Tuning a minibinder against a yeast BolA protein

The target is the BolA protein from the Candida/Lodderomyces clade.

Target sequence: MFRRCIKSMSTSVSTKGPIETSIANKLTTNFKPTFLEVRNDSHKHAGHHGLRGATNTTESHFFVKMQSEAFNGLNLPSRHRLVYGALDDEFKNHGLHALQMKLKGTNETMN

Starting binder, 78 residues: MRTEEELMEEIREQFFEMFDPEGARRFSYYVRSEEDVRAQLESLMEEMGLADEFDDPEEALDRYIETIWEEFQERKAQ

This is the structural model for those sequences.
């Protein structure tokens, strides 16, 4: 008798939506971060709509905290623009409404 | 000790450097409402480590959002 591999720790927990998953994957691939936190904050913004009749209310707002060598020597606007560029498809095509970000280089503290 | 106005001016400068329609035109499309302005100013306030210097950071944001949104729209119309 062999055991099924259904208790793999990596597959048993998350009910993350497709947008959160895509954000995490794209940021990991593009920035190779030493620290990455992606948090769905859409519930905090349920009454906040810059777009009336929005169809995405469950994965519309995210907070990203990230540390990466890609940010070393860049000012805040440049760091934000890199992230906006990496997630352009999510903004334009998948209903990502807003990002709040805390972006640090590797020689900075994450506090 | 910096005043609320001085703190918000620093944040406002970073906001417009990021989304200035003349200098960063493709990124201006990510700011579509006062709600978007609020989200970005709040994020910058936290990221710059300035939130603790305000008596009430949420109330400070509420005071400046409309003015900054109007300025953004004026720059975009140029």
């Amino acid at each position: 008798m062999f055991r099924r591999c259904i208790k793999s720790m990596s597959t048993s927990v998350s009910t993350k939506g497709p947008i959160e998953t895509s954000i995490a994957n794209k940021l990991t691939t593009n920035f190779k971060p030493t620290f990455l936190e992606v948090r769905n904050d859409s519930h905090k913004h349920a009454g906040h709509h810059g777009l009336r009749g929005a169809t995405n209310t469950t994965e519309s707002h995210f907070f990203v905290k990230m540390q990466s060598e890609a940010f070393n020597g860049l000012n805040l606007p440049s760091r934000h623009r890199l992230v906006y560029g990496a997630l352009d498809d999510e903004f334009k095509n998948h209903g990502l409404h807003a990002l709040q970000m805390k972006l640090k280089g590797t020689n900075e503290t994450m506090n | 000790m910096r005043t609320e106005e001085e703190l918000m001016e620093e944040i406002r400068e970073q906001f417009f450097e990021m989304f200035d329609p003349e200098g960063a035109r493709r990124f201006s499309y990510y700011v579509r409402s006062e709600e978007d302005v609020r989200a970005q100013l709040e994020s910058l306030m936290e990221e710059m480590g300035l939130a603790d210097e305000f008596d009430d950071p949420e109330e400070a944001l509420d005071r400046y959002i409309e003015t900054i949104w109007e300025e953004f729209q004026e720059r975009k119309a140029q």

All structures and binding outcomes here come from computational predictions, and none is measured.

Round 1 tries Q14F in the binder's first helix, where Gln14 rests against the target's Pro77. The variant is predicted to bind more loosely than the starting binder, which remains the working design. Phe14 reaches target Leu76 as well as Pro77, but binder Phe27 loses target Arg81, and binder Glu42 loses its hydrogen bond to target Gln100. The bulkier side chain may gain local contact at the expense of the wider fit.

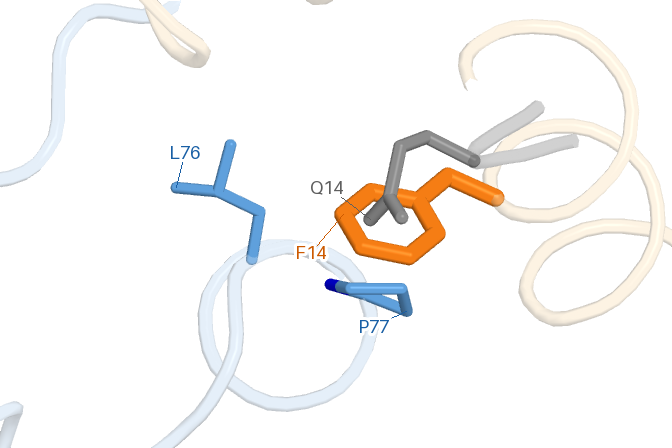
Q14F beside target Leu76 and Pro77, with the old side chain in gray, the new one in orange and target residues in blue. In every panel, a dashed line is a polar contact in that particular model; some don't hold up in repeat predictions, and the text doesn't count them.

Round 2 makes E47M in the third helix. Glu47 lies against the target's Leu76, His80 and Lys102, and hydrogen-bonds to His80 and the Leu103 backbone. Introduce methionine and you get a steep decline in predicted binding, with no reliable placement of the binder. Methionine cannot reproduce the carboxylate's hydrogen bonds, which probably anchor this helix.

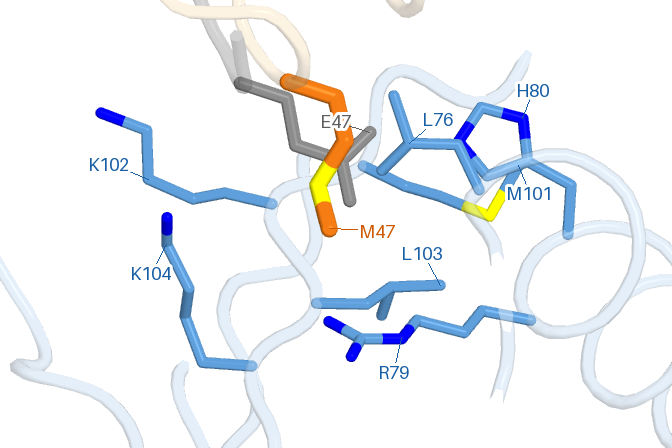
E47M among target residues including Leu76, His80, Lys102 and Leu103.

Round 3 combines Q14R+S43K+E47W. Gln14 touches target Pro77, Ser43 meets target Gln100 and bonds to the Met101 backbone, and Glu47 bonds to target His80 and Leu103. Set against the working design, this variant is modelled as a much weaker binder, and its position is uncertain. Long or bulky side chains may disrupt the bonding along the target's strand, though the three effects cannot be separated.

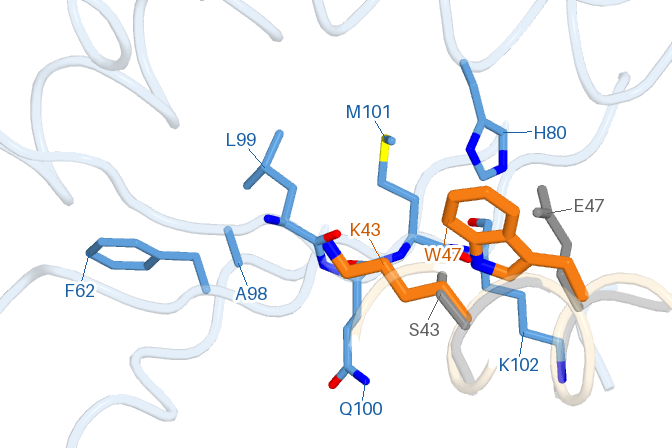
E47W and S43K, with the variant laid onto the earlier design's pose, near target His80, Gln100, Met101 and Lys102.

Round 4 tests E35Q in the third helix. Glu35 leans on target His48 and hydrogen-bonds to both that residue and the Gly50 backbone. Predicted affinity turns out lower. Gln35 has no lasting contact, and the bond from binder Glu42 to target Gln100 also goes. Since glutamine is nearly the same shape as glutamate, the missing negative charge is a plausible cause.

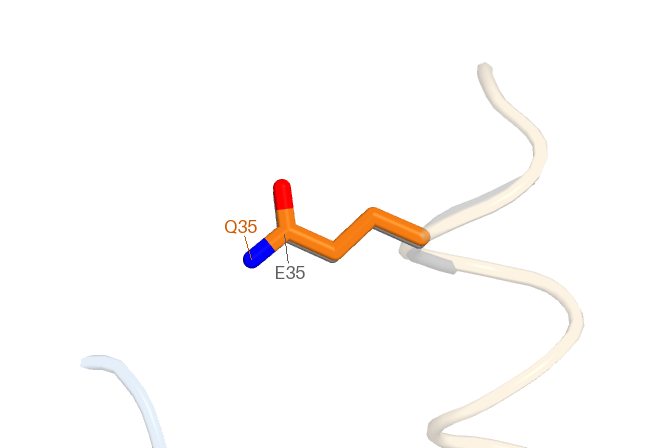
E35Q, with the old binder laid onto the new pose and no target residue near enough to draw.

Round 5 brings F27Q+A39D+E74R. Phe27, in the second helix, sits against target Arg81 and Tyr84. Ala39 bonds through its backbone to target Gln100, and Glu74, in the fourth helix, has no regular partner on the target. The prediction is a tighter binder, and all three changes enter the working design.

The binder shifts. Gln27 keeps only target Tyr84, Asp39 adds a hydrogen bond to target His45, and Arg74 stays unengaged. Binder Arg26 gains a salt bridge to target Asp88, while binder Tyr30, Glu35 and Asp36 lose bonds to target Asp88, Gly50 and His97, respectively. The new polar contacts may outweigh the old, but no single change can take the credit.

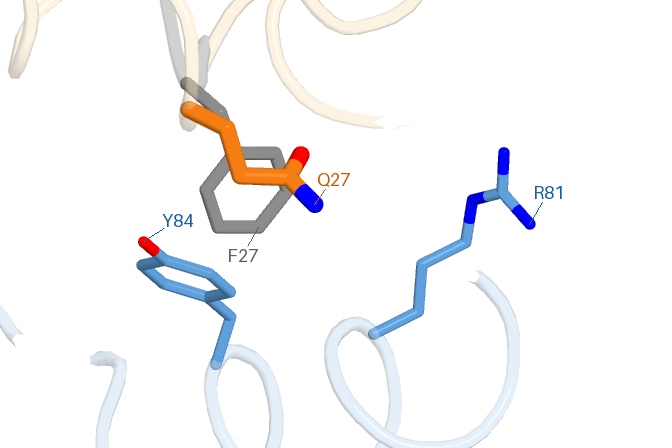
F27Q beside target Arg81 and Tyr84, with the old binder laid onto the new pose.

Round 6 tries G23E in the second helix, where Gly23 makes no consistent contact with the target. Add this side chain and predicted binding declines. Glu23 finds no partner either, but other contacts rearrange. Binder Phe19 and Ser43 engage target Tyr84 and Met101, while the Arg26 salt bridge goes, along with the contacts of binder Gln27 and Glu47 with target Tyr84 and Lys104. The effect seems indirect, perhaps through how the helix settles.

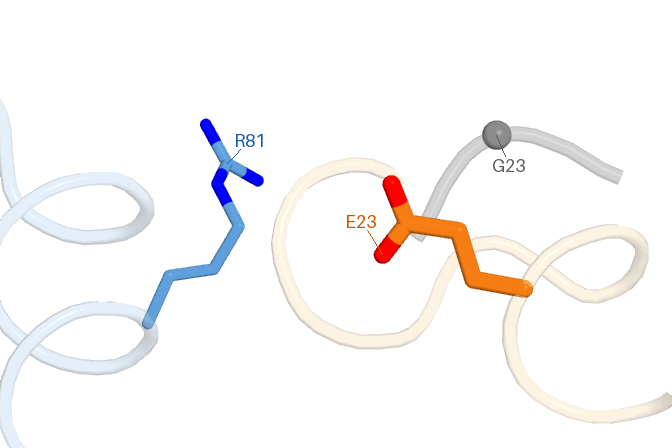
G23E near target Arg81, with the old binder laid onto the new pose.

Round 7 makes L44F in the third helix, where Leu44 only grazes target Leu76. Compared with the working design, the variant is a stronger predicted binder, so it is carried forward. Phe44 presses against both Leu76 and His80 of the target, suggesting that the ring fills space leucine leaves open. The binder moves again: its Glu17 bonds to target Asn75, and its Met18 gains a backbone bond to target Arg81 and contact with Tyr84. In exchange, binder Arg26, Gln27 and Asp39 let go of target Asp88, Tyr84 and His45.

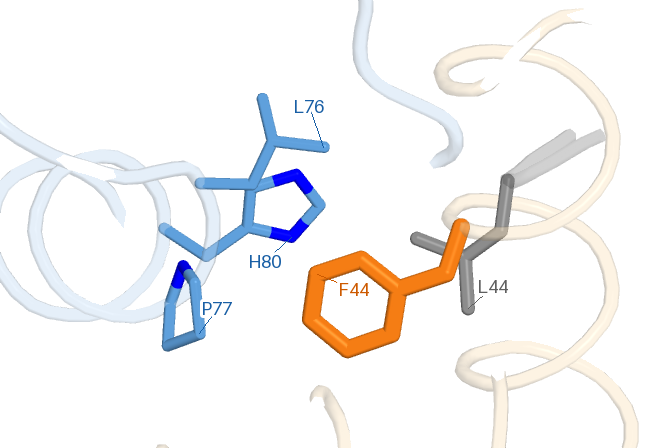
L44F with target Leu76, Pro77 and His80.

Round 8 tests E35D, shortening the glutamate that touches and hydrogen-bonds to target His48. Computed affinity comes out essentially unchanged, and Glu35 stays. Asp35 holds no steady contact, so the His48 bond looks dispensable. Together with E35Q, this hints that charge matters more than reach here, although the two changes are made in different working designs.

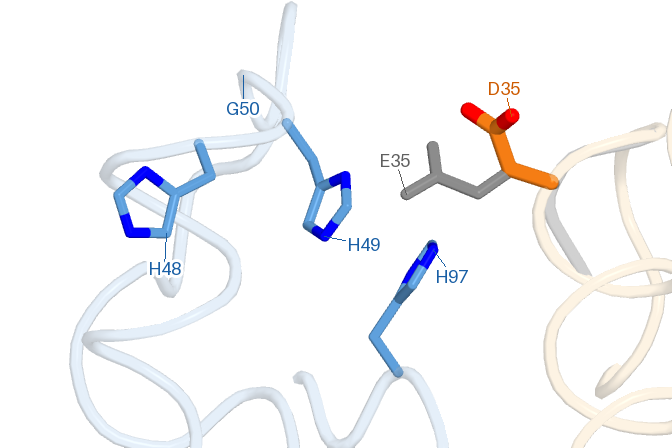
E35D near target His48, His49, Gly50 and His97.

Round 9 combines E35S+Q40G+E42Y, all in the third helix. Glu35 bonds to target His48, Gln40 bonds to target His80 and Tyr84, and Glu42 just brushes target Gln100. This binder is expected to be far looser than the working design. Ser35 and Gly40 lose those contacts, and Tyr42 remains marginal. Binder Asp39 trades target Ala98 for more contact with Gln100, and the first helix loses bonds to target Asn75 and Arg81. Glycine is a reasonable suspect, since it removes Gln40's bonding group and tends to destabilize helices, but it is not tested alone.

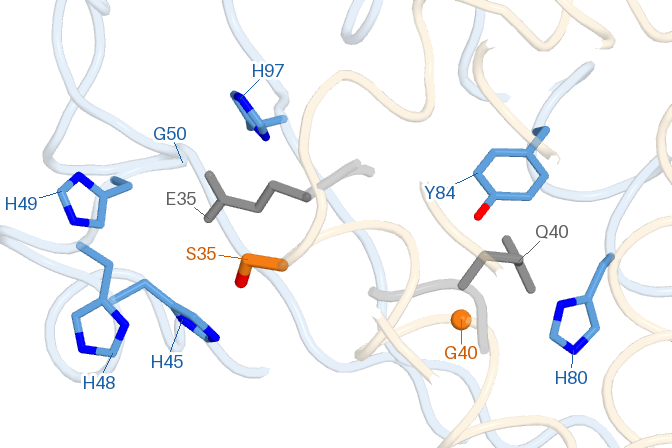
E35S and Q40G among target residues including His48, His80 and Tyr84.

Round 10 tries E47T, replacing the glutamate that bonds to target His80 and Leu103 and rests on Leu76 and Lys102. Put threonine here and you get a sharp drop in predicted binding, with no dependable model of the complex. Threonine is polar, but it is uncharged and probably too short to reach the same partners.

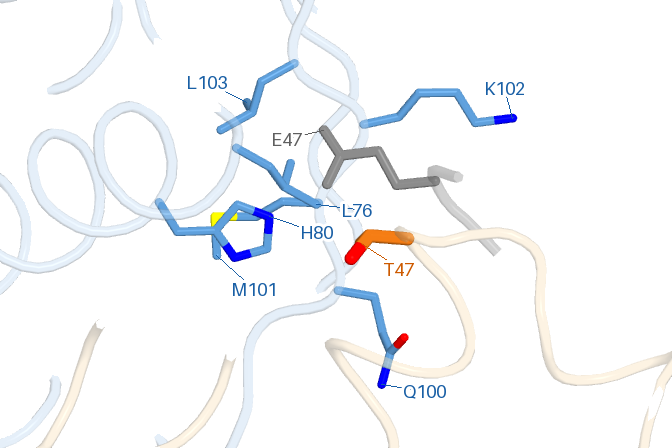
E47T with target residues including Leu76, His80, Lys102 and Leu103.

Round 11 makes Y29P in the second helix. Tyr29 hydrogen-bonds to target Asp88 and lies against it and Lys92. The variant is modelled as roughly equivalent to the working design, which keeps its tyrosine. Pro29 retains only the Lys92 contact, and binder Tyr30 loses its bond to the backbone of target Tyr84. The contacts do not explain why these losses, and a proline in a helix, cost so little.

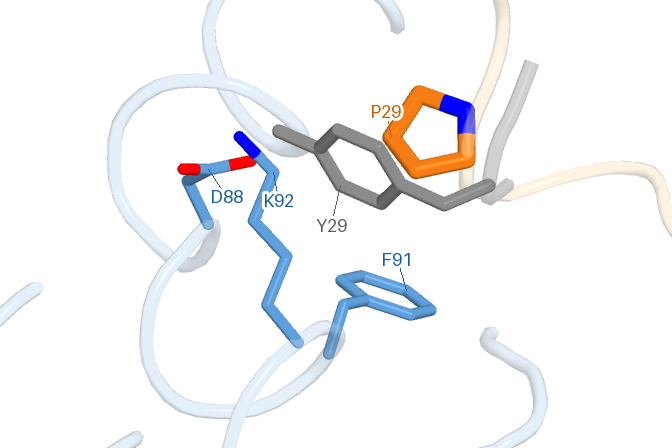
Y29P beside target Asp88, Phe91 and Lys92.

Round 12 tests M18I in the first helix. Met18 nestles among target Pro77, His80, Arg81 and Tyr84, with a backbone bond to Arg81. Predicted affinity stays about level, and the change is not kept. Ile18 touches only Pro77 and His80, and contacts elsewhere with target Asn75, Ala98 and the Tyr84 backbone go. A regained salt bridge from binder Arg26 to target Asp88 may compensate, although binder Arg25 now lies against the like-charged target Arg81.

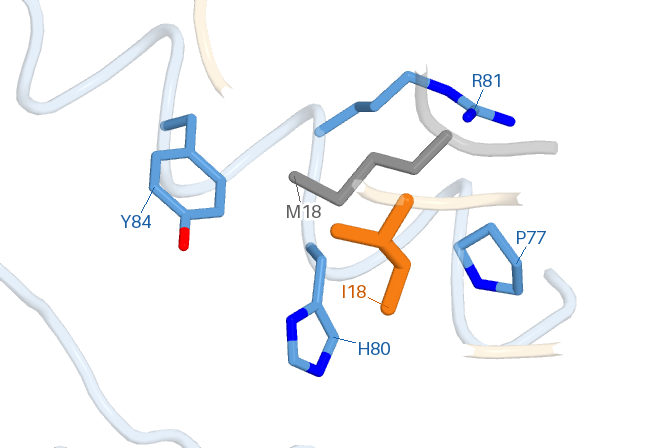
M18I with target Pro77, His80, Arg81 and Tyr84.

Round 13 tries D36E in the third helix, where the working design's Asp36 hydrogen-bonds to target His97. The prediction is a looser binder. Glu36 keeps that bond and also rests against the histidine, while binder Tyr30 loses its bond to the target's Tyr84 backbone. Y29P and M18I tolerate the same loss, so the contacts give no clear explanation.

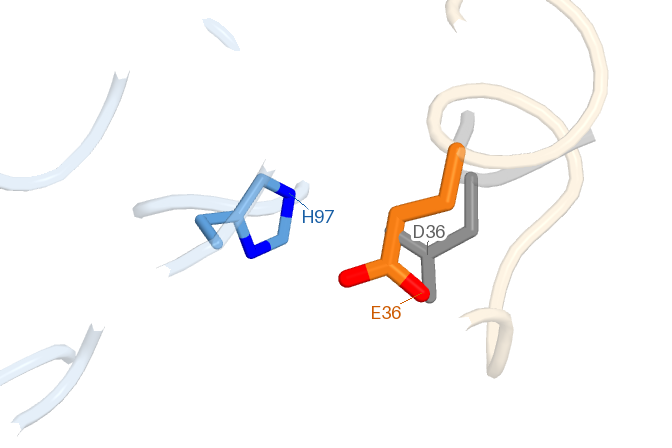
D36E beside target His97.

Round 14 makes E47I at the glutamate linking target His80 to the Leu103 backbone. Bring in isoleucine and predicted binding falls heavily, leaving no trustworthy pose. A hydrophobic side chain might suit nearby target Leu76, but methionine, threonine and isoleucine all fare alike, which points to the carboxylate as the important feature.

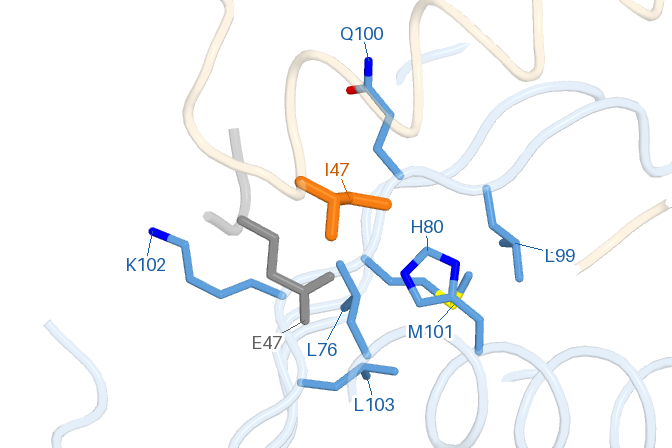
E47I among target residues including Leu76, His80, Lys102 and Leu103.

Round 15 tests M18L, at the methionine surrounded by target Pro77, His80, Arg81 and Tyr84. Against the working design, this variant is a stronger binder in the prediction, and it is adopted. Leu18 touches the same residues, though without the backbone bond to Arg81. With no new contact to credit, shape is a possible reason. Leucine is less flexible than methionine and branches farther from the backbone than isoleucine, which covers only part of this patch.

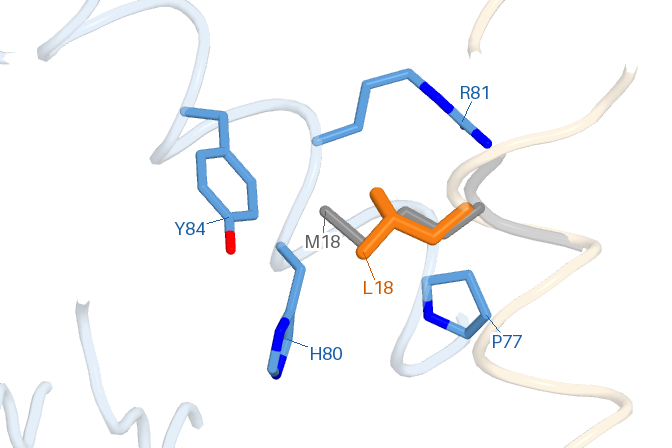
M18L with target Pro77, His80, Arg81 and Tyr84.

Round 16 tries Q14R alone, at the glutamine beside target Pro77. Computed affinity turns out much lower. Arg14 still touches Pro77 and binder Gln27 regains target Tyr84. However, binder Tyr29 loses its bond to target Asp88 and its contact with Lys92, and binder Tyr30 loses its bond to the target's Tyr84 backbone. As with phenylalanine, a larger residue seems to disturb distant contacts, and positive charge may sit poorly near the target helix carrying Arg81.

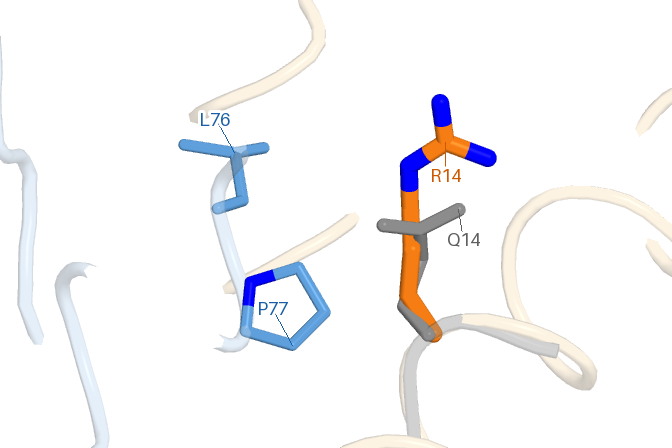
Q14R beside target Leu76 and Pro77.

Round 17 makes E46D in the third helix, where Glu46 has no persistent contact with the target. The binder is predicted to be on par with the working design, which stays as it is. Asp46 is also unengaged, which probably explains the tolerance. A bond from binder Glu42 to target Gln100 appears without evident benefit.

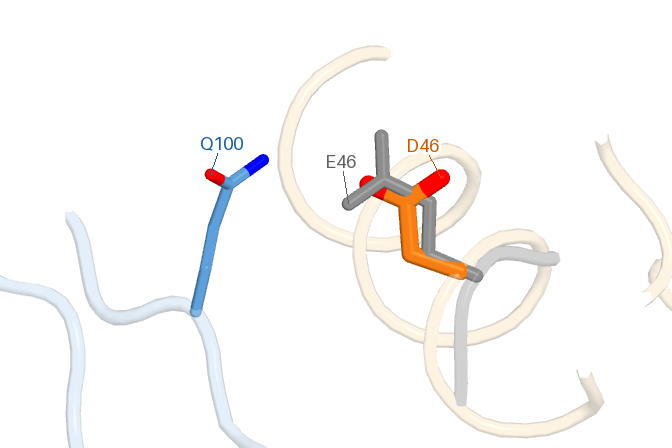
E46D near target Gln100.

Round 18 combines E17I+D39L+S43H. Glu17 touches target Pro77 and bonds to Asn75 and, through its backbone, Arg81. Asp39 and Ser43 line the target's strand at Ala98, Gln100 and Met101. Make these changes and you get a large decline in predicted binding, with no convincing placement of the binder. Lost polar groups or crowding by histidine could be responsible, but their shares are unknown.

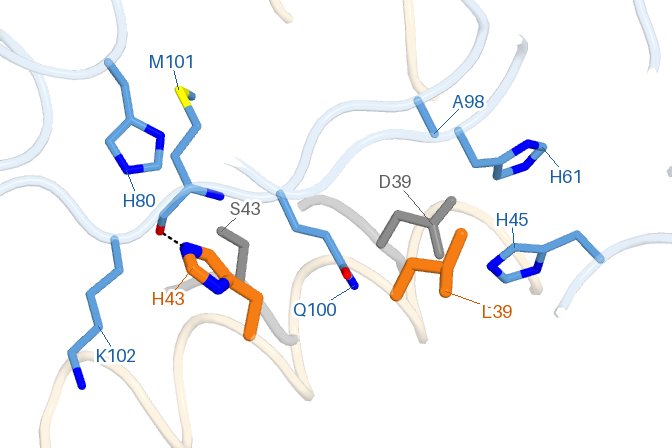
S43H and D39L among target residues including His45, Ala98, Gln100 and Met101.

The best design overall is the one from round 15, carrying M18L+F27Q+A39D+L44F+E74R. It is predicted to bind far better than the start, with a confidently modelled interface.

Final binder: MRTEEELMEEIREQFFELFDPEGARRQSYYVRSEEDVRDQLESFMEEMGLADEFDDPEEALDRYIETIWEEFQRRKAQ

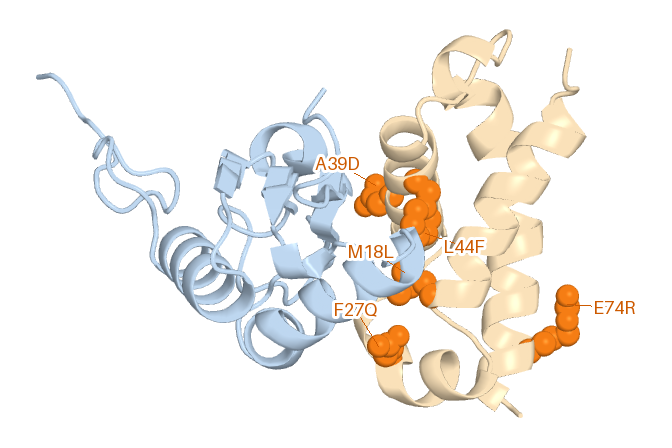
The whole final complex, with the target in pale blue, the binder in pale orange and side chains that differ from the start as orange spheres.

The predictions favor a binder that covers the target's helical face at Leu76, Pro77, His80, Arg81 and Tyr84 with well-fitted hydrophobic side chains. Leucine at binder position 18 and phenylalanine at 44 each help as single changes. Binder Phe19, Tyr30 and Met48 extend that surface, though none is varied here.

They also favor precise polar contacts beside this patch, above all from binder Glu47 to target His80 and the Leu103 backbone. Binder Gln40 bonds to target His80 and Tyr84, binder Glu17 to target Asn75, and the binder's compact Asp39 and Ser43 follow the target's strand. The case for keeping these four rests on combined changes.

The predictions argue against replacing Glu47 with an uncharged residue, enlarging Gln14 to phenylalanine or arginine, putting glutamate at binder position 23 or 36, and neutralizing Glu35. Binder positions 29 and 46 tolerate the changes tried, and position 35 accepts either acidic side chain.